Engineer: What is the target, and where does the antibody sit?

Analyst: It is a discoidin domain-containing protein from Bradyrhizobium, possibly just one domain. The site spans several strands and neighbouring loops. All structures and binding outcomes here are computed, not measured.

Engineer: The target sequence is MTALTQLIGSEGRAQRAVSPSAVDTSFTLATGGAAQAQLYDSNDATPAADPGGLTASTHAAYDFGAAKSIARVRTITAPTNGFGASVVFAIQYSDTNLTSGFTTASTITVNAGTSQLSDKQIGDFGAHRYWRIVYQSGTTGGNAWLGELTFYERY

The starting antibody Fv is VH: EVQLLESGGGVVQPGGSLRLSCAASGFTISKSAMNWVRQAPGRGLEWVSAIYRGGGDTYYADSVKGRFTISRDNSKNTLYLQMNSLRAEDTAVYYCAKQPSPDDDAPYPFALVYWGQGTLVTVSS VL: DIVMTQSPLSLPVTPGEPASISCRSSQSLLDDNGPSNVDWYLQKPGQSPQLLIYLTSKRASGVPDRFSGSGSGTDFTLKISRVEAEDVGVYYCMQSRQLPFTFGQGTRLEIK

Modelled complex:
Amino acid sequence: MTALTQLIGSEGRAQRAVSPSAVDTSFTLATGGAAQAQLYDSNDATPAADPGGLTASTHAAYDFGAAKSIARVRTITAPTNGFGASVVFAIQYSDTNLTSGFTTASTITVNAGTSQLSDKQIGDFGAHRYWRIVYQSGTTGGNAWLGELTFYERY
Amino acid sequence: EVQLLESGGGVVQPGGSLRLSCAASGFTISKSAMNWVRQAPGRGLEWVSAIYRGGGDTYYADSVKGRFTISRDNSKNTLYLQMNSLRAEDTAVYYCAKQPSPDDDAPYPFALVYWGQGTLVTVSS
Amino acid sequence: DIVMTQSPLSLPVTPGEPASISCRSSQSLLDDNGPSNVDWYLQKPGQSPQLLIYLTSKRASGVPDRFSGSGSGTDFTLKISRVEAEDVGVYYCMQSRQLPFTFGQGTRLEIK
């Protein structure tokens, strides 16, 4: 940690993508595969899709294996179906497990359409082991296809 | 230090094919979104294609869709652009460009932060 | 596709004087997640493009503070408070809100 890095603040501190060790998510491979890695693994090429479309249950929760201070979330909607409507996801953290104990830190809006890019800087909510995005608002029933979902930690 | 070096440009007849390479150093190519951008002689910049983390999320400008294929070989840390059915309007300097990655200190969202020197493709009969 | 339209296309400037370049998008770039994803690049003679400004107004690493960006919605501006000889080249705005990324036509800045 350098004095300059800390003086720049959370939006100016070093950030890096962080991969989870376990997930609980409504998304799967677009072809129905069992692997959940496609949302965060740089080696998995298959777009992730919620097979039920966009619903109140649409979510991706990540266990990072250790407490992480998340500074930023990025999404890219898939080029083939994307999202059928704009949606607001809550960005939440928990110290309990992948399915409970979540507190809302911020939100990220994913725009309707294919190949839409979203990037949300968030304030410093401390280090927590479990983080997720979860449906908060927006018209349900349409496609929910992501090409990328990435969490960035402060470090 | 991040470096990008394009190669594979040359002169080709209409309908021909060419494969461009972009050798990356100073970062891991699989962790970054990589792009091709072209510039016809005396003209402005035109985005051509991108490949995002995971490799299967590929994106193309309408003018090249179905003819060009972006790919990468993570073991060689190299980005490729396979160009088929080339046309005169594909004549340009082709740049590879890098968006921010976890190895960067700057929290740029989607900007094209690093650019190669470009390789010239000329399509003429 | 989002069309980005720059003006002027040619900008002769006396050294030491300010310069201003406009960029307009064909649709609103307002972003609920933060500043608009409008970036500015400079291509100096014989060189590859280099990033100057991202997120409408944030300067990239190493860019002098005489460069500033502003704007909202559909109207965006790059300003140079005091043009120097090294600022000669073609300036491009770009939207990075969605793919395909789209550039303005370019503004050639020249010393007169």

Analyst: Numbering runs sequentially along each chain. Antibody residues are marked heavy or light; the rest are the target's.

Engineer: Take heavy aspartate 57 to asparagine, proline 102 to aspartate and alanine 106 to leucine. The first rests on Gly147, the second on Ala17, and the third has no steady contact. What do you predict for engagement?

Analyst: Probably stronger, making this the best design so far. The pose shifts, heavy Asn57 hydrogen-bonds to Gly147's backbone, heavy Asp102 stays on Ala17, and heavy Leu106 remains free. The new bond may help, though no change is isolated.

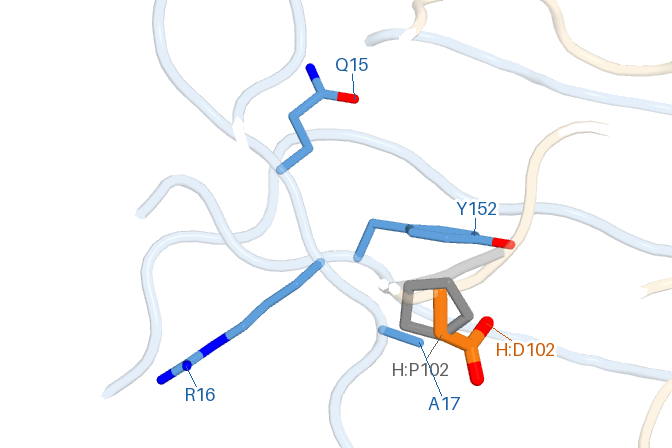
Heavy proline 102 to aspartate near Arg16 and Ala17, with old side chain gray, new orange and target blue. Throughout, dashed lines are the polar contacts of just the one model drawn; the text counts only contacts that most of the models share.

Engineer: From there, try heavy glycine 26 to isoleucine, glycine 54 to tyrosine and asparagine 57 to histidine, plus light glutamine 98 to glycine. Heavy Gly26 is free, heavy Gly54 grazes the Asp41–Asp44 loop, heavy Asn57 bonds to Gly147, and light Gln98 to Gln116. Is the association less stable?

Analyst: Yes, in the prediction. Histidine keeps the Gly147 bond, but tyrosine only brushes the loop, and light Gly98 has no side chain to hold Gln116, a plausible cost.

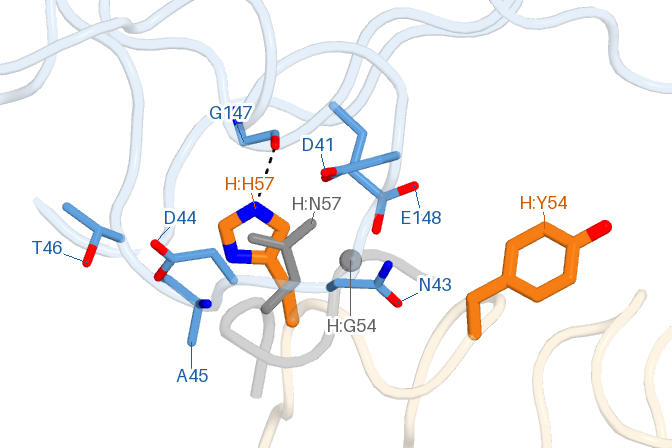
Heavy asparagine 57 to histidine and glycine 54 to tyrosine, near Asp41 and Gly147.

Engineer: Next come heavy proline 107 to threonine and phenylalanine 110 to isoleucine, with light arginine 97 to glycine. Heavy Pro107 is free, heavy Phe110 lies against Arg74 and Leu117–Asp119, and light Arg97 pairs backbones with Leu117. Good or bad for binding?

Analyst: Predicted to be very bad, with no reliable placement. Isoleucine may not cover the patch as a flat ring does.

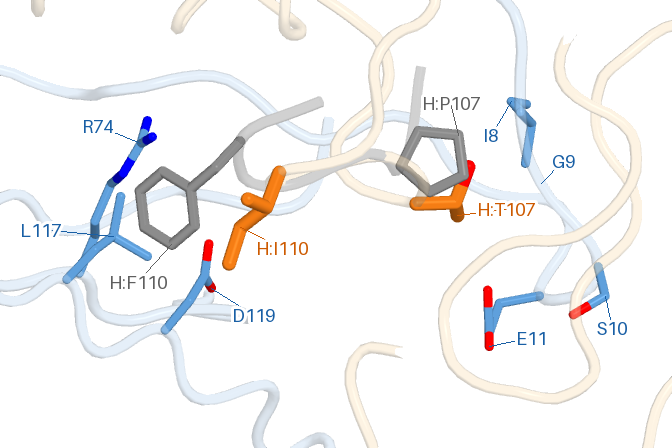
Heavy phenylalanine 110 to isoleucine and proline 107 to threonine, with Arg74 and Leu117.

Engineer: Take heavy tyrosine 52 to phenylalanine and glycine 54 to asparagine, with light asparagine 33 to aspartate and phenylalanine 101 to tyrosine. In order, they touch Ile76, the Asp41 loop faintly, Thr109 and Lys120, and Leu117. Where does this land against the best design so far?

Analyst: Far below it in predicted binding, and the pose is uncertain. One suspect is light Asp33, which cannot donate a side-chain hydrogen bond to Thr109's backbone as asparagine can.

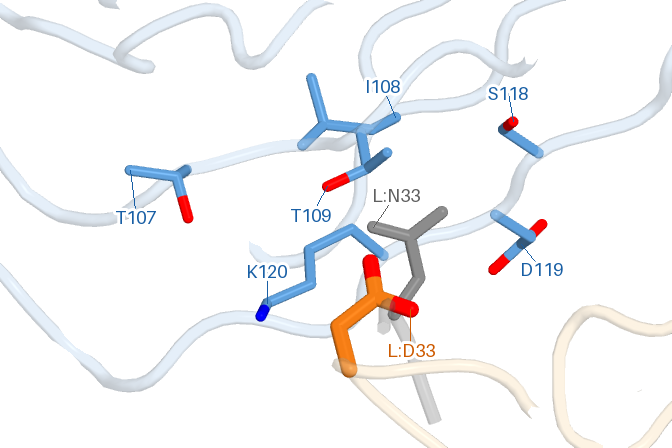
Light asparagine 33 to aspartate, overlaid on the earlier pose near Thr109 and Lys120.

Engineer: Consider heavy alanine 33 to glycine, glutamine 99 to glutamate and proline 109 to glycine, plus light arginine 97 to lysine. The first two lack steady contacts, heavy Pro109 bonds to Arg74 and rests on Asp119, and light Arg97 pairs with Leu117. Is binding raised, lowered or preserved?

Analyst: Predicted binding rises, so this becomes the best design so far. Heavy Gly109's backbone bonds to both Arg74 and Asp119, perhaps because glycine offers the amide hydrogen proline lacks. Heavy Glu99 brushes the oppositely charged Arg74, heavy Tyr108 gains Gln121, and light Lys97 keeps the pairing. The credit belongs to the set.

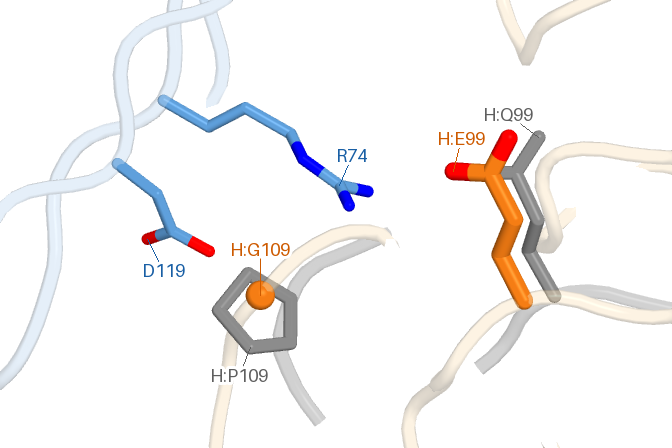
Heavy proline 109 to glycine and glutamine 99 to glutamate, beside Arg74 and Asp119.

Engineer: On that base, try heavy glycine 56 to valine and tyrosine 59 to glutamine, with light lysine 97 to tyrosine. Heavy Gly56 pairs backbones with Ala45, heavy Tyr59 covers Ile76, Pro79 and Ser115, and light Lys97 pairs with Leu117. A stronger binder or a weaker one?

Analyst: Much weaker, as modelled. The Leu117 pairing survives, but valine loses the Ala45 bond and heavy Asn57 leaves Gly147. Glutamine bonds to Ser115, which apparently cannot replace the ring's packing.

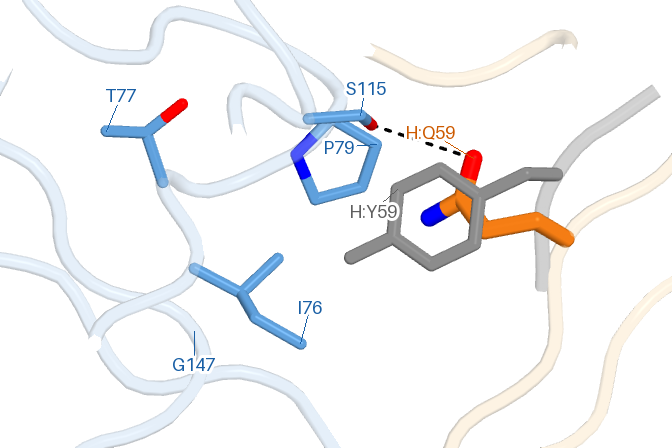
Heavy tyrosine 59 to glutamine, near Ile76, Pro79 and Ser115.

Engineer: Now heavy glycine 56 to lysine and proline 107 to glutamine, with light glutamine 98 to leucine. The glycine bonds to Ala45, the proline is free, and the glutamine bonds to Gln116. What happens to engagement?

Analyst: Probably far weaker. Lysine lies along Asp44–Pro47 and leucine against Gln116, but both hydrogen bonds vanish. Packing seems a poor substitute.

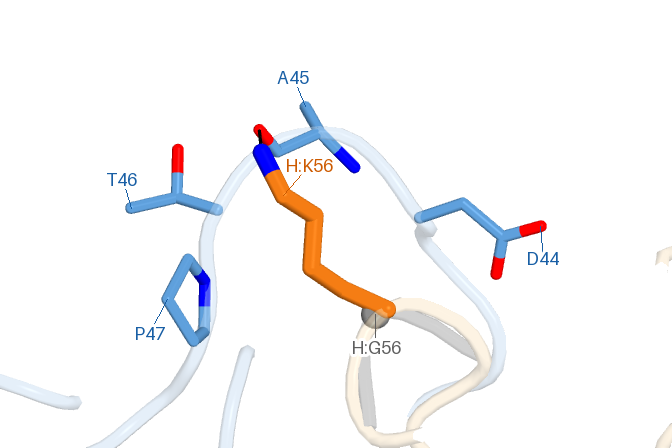
Heavy glycine 56 to lysine, beside Asp44 through Pro47.

Engineer: Take heavy arginine 53 to asparagine, glycine 55 to valine and phenylalanine 110 to tyrosine. These respectively touch Glu148, graze Asn43–Ala45, and cover Arg74, Ile76 and Leu117–Asp119. Does the complex lose stability?

Analyst: Yes, a great deal in the model. Heavy Asn53 bonds to Arg74, but heavy Tyr110 retains only Arg74 and Leu117, and bonds to Gly147 and Ala17 disappear. The added hydroxyl may fit poorly.

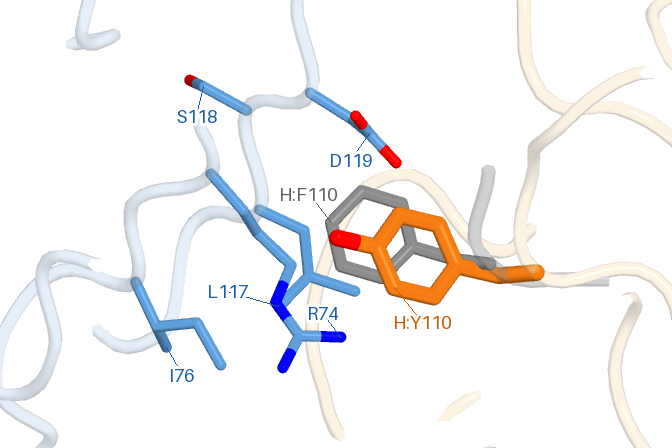
Heavy phenylalanine 110 to tyrosine, among Arg74, Ile76 and Leu117.

Engineer: Next are heavy glycine 56 to serine and asparagine 57 to tyrosine, with light lysine 97 to glutamine and glutamine 98 to phenylalanine. They currently bond to Ala45, Gly147, Leu117 and Gln116, respectively. Good or bad?

Analyst: Very bad for predicted binding. Both heavy positions still bond to their partners, but the pose shifts and both light positions lose their bonds. That loosened hold on the Gln116–Leu117 strand may be the cause.

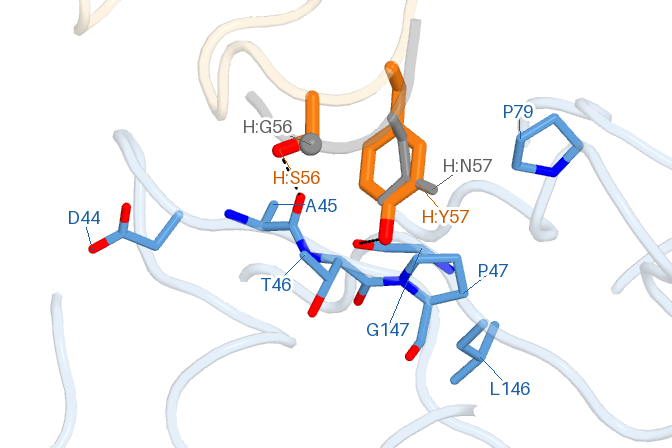
Heavy asparagine 57 to tyrosine and glycine 56 to serine, near Ala45 and Gly147.

Engineer: Try heavy glycine 54 to proline and proline 107 to threonine, with light serine 96 to methionine. The glycine now pairs backbones with Ala45, the proline is free, and the serine skims Leu117. Where does this fall?

Analyst: Far below the best design so far, computationally. Heavy Pro54 meets Tyr40 instead, the pose moves, and heavy Gly109 loses Asp119. Proline's constrained backbone may not suit the Ala45 pairing.

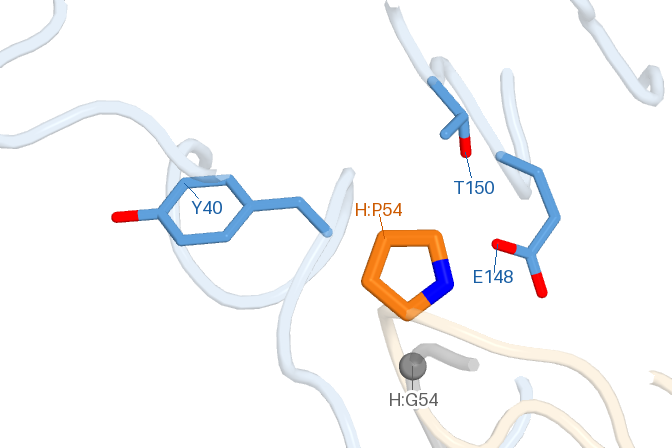
Heavy glycine 54 to proline near Tyr40, with the old binder overlaid on the new pose.

Engineer: Consider heavy tyrosine 59 to glutamate and aspartate 102 to leucine, plus light phenylalanine 101 to valine. The tyrosine covers Ile76, Pro79 and Ser115, the aspartate touches Arg16 and bonds to Ala17, and the phenylalanine contacts Leu117. Does binding rise, fall or hold?

Analyst: It is expected to fall sharply, and no dependable pose emerges. Removing two rings from nonpolar partners and an acid from beside Arg16 could each contribute.

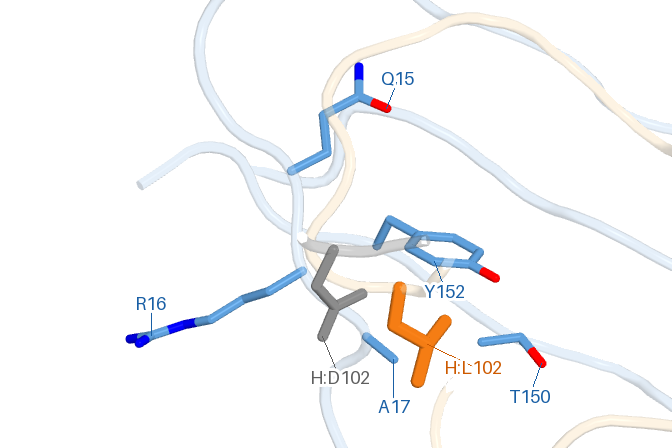
Heavy aspartate 102 to leucine, overlaid on the earlier pose near Arg16 and Ala17.

Engineer: Take heavy tyrosine 59 to phenylalanine, tyrosine 108 to methionine and phenylalanine 110 to proline, with light serine 96 to glycine. In order, they touch the Ile76–Pro79 patch, Arg72 with Asp119 and Gln121, the Arg74–Leu117 patch, and Leu117 faintly. Stronger or weaker?

Analyst: Far weaker by prediction, with no trustworthy pose. Proline at heavy 110 probably removes packing and distorts the loop.

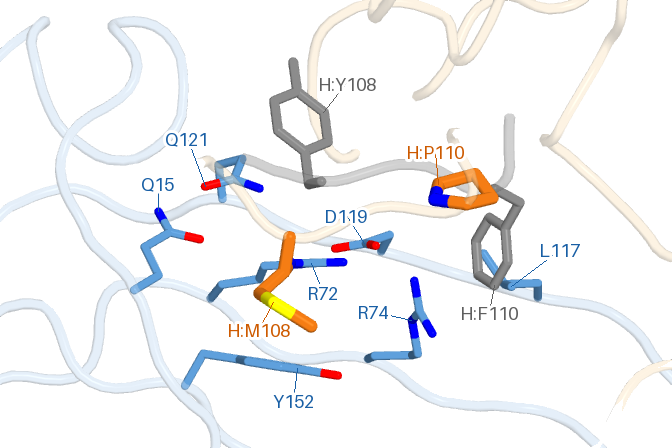
Heavy tyrosine 108 to methionine and phenylalanine 110 to proline, with Arg72, Arg74 and Asp119.

Engineer: Now heavy tyrosine 108 to glycine and phenylalanine 110 to glutamine, with light lysine 97 to tyrosine and leucine 99 to serine. The rings flank Asp119, while the light residues pair backbones with Leu117 and Ser115. Your forecast for engagement?

Analyst: Probably much weaker; the model cannot place it convincingly. Both rings and a leucine go, likely stripping nonpolar cover from the strand around Leu117.

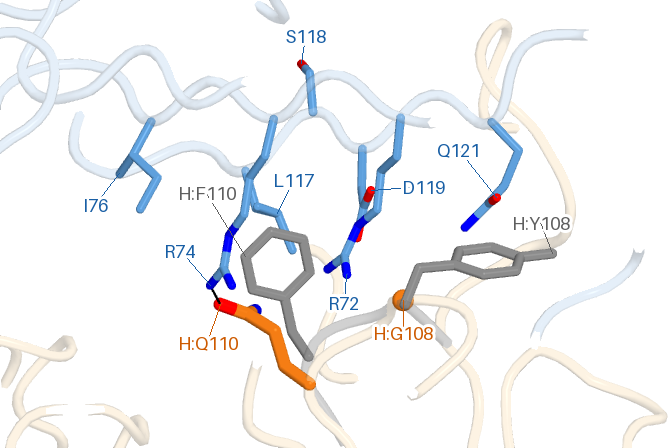
Heavy phenylalanine 110 to glutamine and tyrosine 108 to glycine, near Arg74, Leu117 and Gln121.

Engineer: Try heavy arginine 53 to phenylalanine, glutamate 99 to isoleucine, glycine 109 to aspartate and phenylalanine 110 to leucine. The arginine touches Glu148, while the others all meet Arg74, the glutamate only lightly. Is the association less stable?

Analyst: Yes, far less in the prediction. The pose shifts and heavy Phe53 finds Tyr152, but heavy 99 and 109 detach and heavy Leu110 hardly makes contact. Losing the grip around Arg74 is the likely reason.

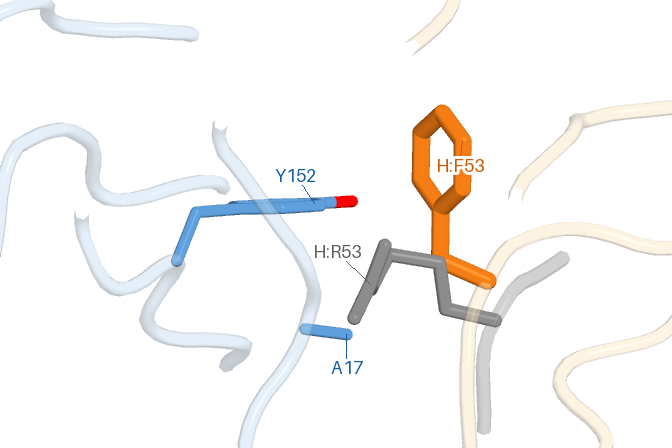
Heavy arginine 53 to phenylalanine near Ala17 and Tyr152, with the old binder overlaid on the new pose.

Engineer: Take heavy glycine 56 to tyrosine, tyrosine 59 to asparagine and tyrosine 108 to threonine. They meet Ala45, the Ile76–Pro79 patch, and Arg72 with Asp119 and Gln121, respectively. Good or bad for binding?

Analyst: Bad, as predicted. Heavy Tyr56 bonds to the Leu146 and Gly147 backbone, and heavy Thr108 keeps that position's partners. But heavy Asn59 holds only Ser115 and heavy Asp102 trades Arg16 and Ala17 for Tyr152, losses that may outweigh the gains.

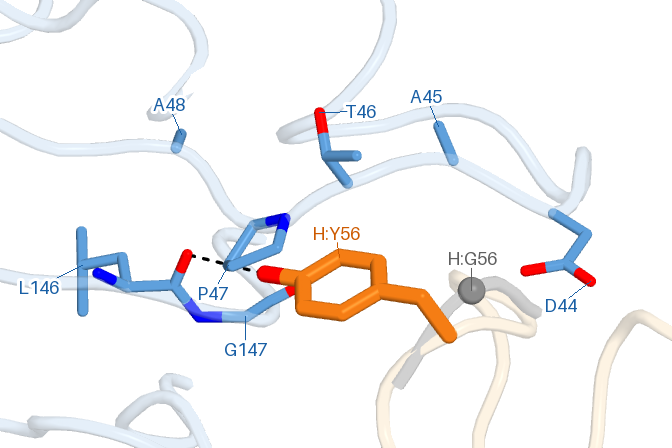
Heavy glycine 56 to tyrosine, near Ala45, Leu146 and Gly147.

Engineer: Which design is best overall?

Analyst: The one carrying heavy Gly33, Asn57, Glu99, Asp102, Leu106 and Gly109 with light Lys97. Its predicted binding is far better than the start's, with a confidently modelled interface. Its sequence is VH: EVQLLESGGGVVQPGGSLRLSCAASGFTISKSGMNWVRQAPGRGLEWVSAIYRGGGNTYYADSVKGRFTISRDNSKNTLYLQMNSLRAEDTAVYYCAKEPSDDDDLPYGFALVYWGQGTLVTVSS VL: DIVMTQSPLSLPVTPGEPASISCRSSQSLLDDNGPSNVDWYLQKPGQSPQLLIYLTSKRASGVPDRFSGSGSGTDFTLKISRVEAEDVGVYYCMQSKQLPFTFGQGTRLEIK

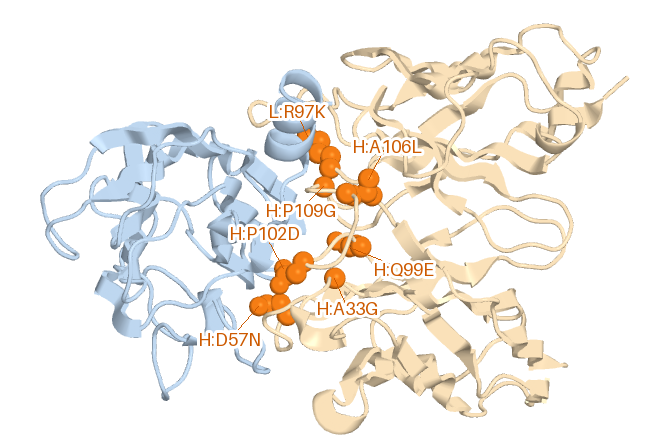
The final complex, target pale blue and binder pale orange, with changed side chains as orange spheres.

Engineer: What does this target want from a binder?

Analyst: The predictions favor phenylalanine at heavy 110 over Arg74 and Leu117, tyrosines at heavy 52 and 59 on Ile76, and heavy Tyr108 by Asp119. Light Leu99 and Phe101 add nonpolar cover on Leu117.

Backbone bonds come from glycines at heavy 54 and 56 to Ala45, heavy Gly109 to Arg74 and Asp119, and light 97 and 99 to Leu117 and Ser115. Amides suit heavy 57, light 33 and light 98, facing Gly147, Thr109 and Gln116, and an acid suits heavy 102 beside Arg16.

The predictions disfavor replacing heavy Phe110 or Tyr59, enlarging those glycines, or trading hydrogen bonds for bulk. Since changes always come in groups, each single-position preference remains an inference.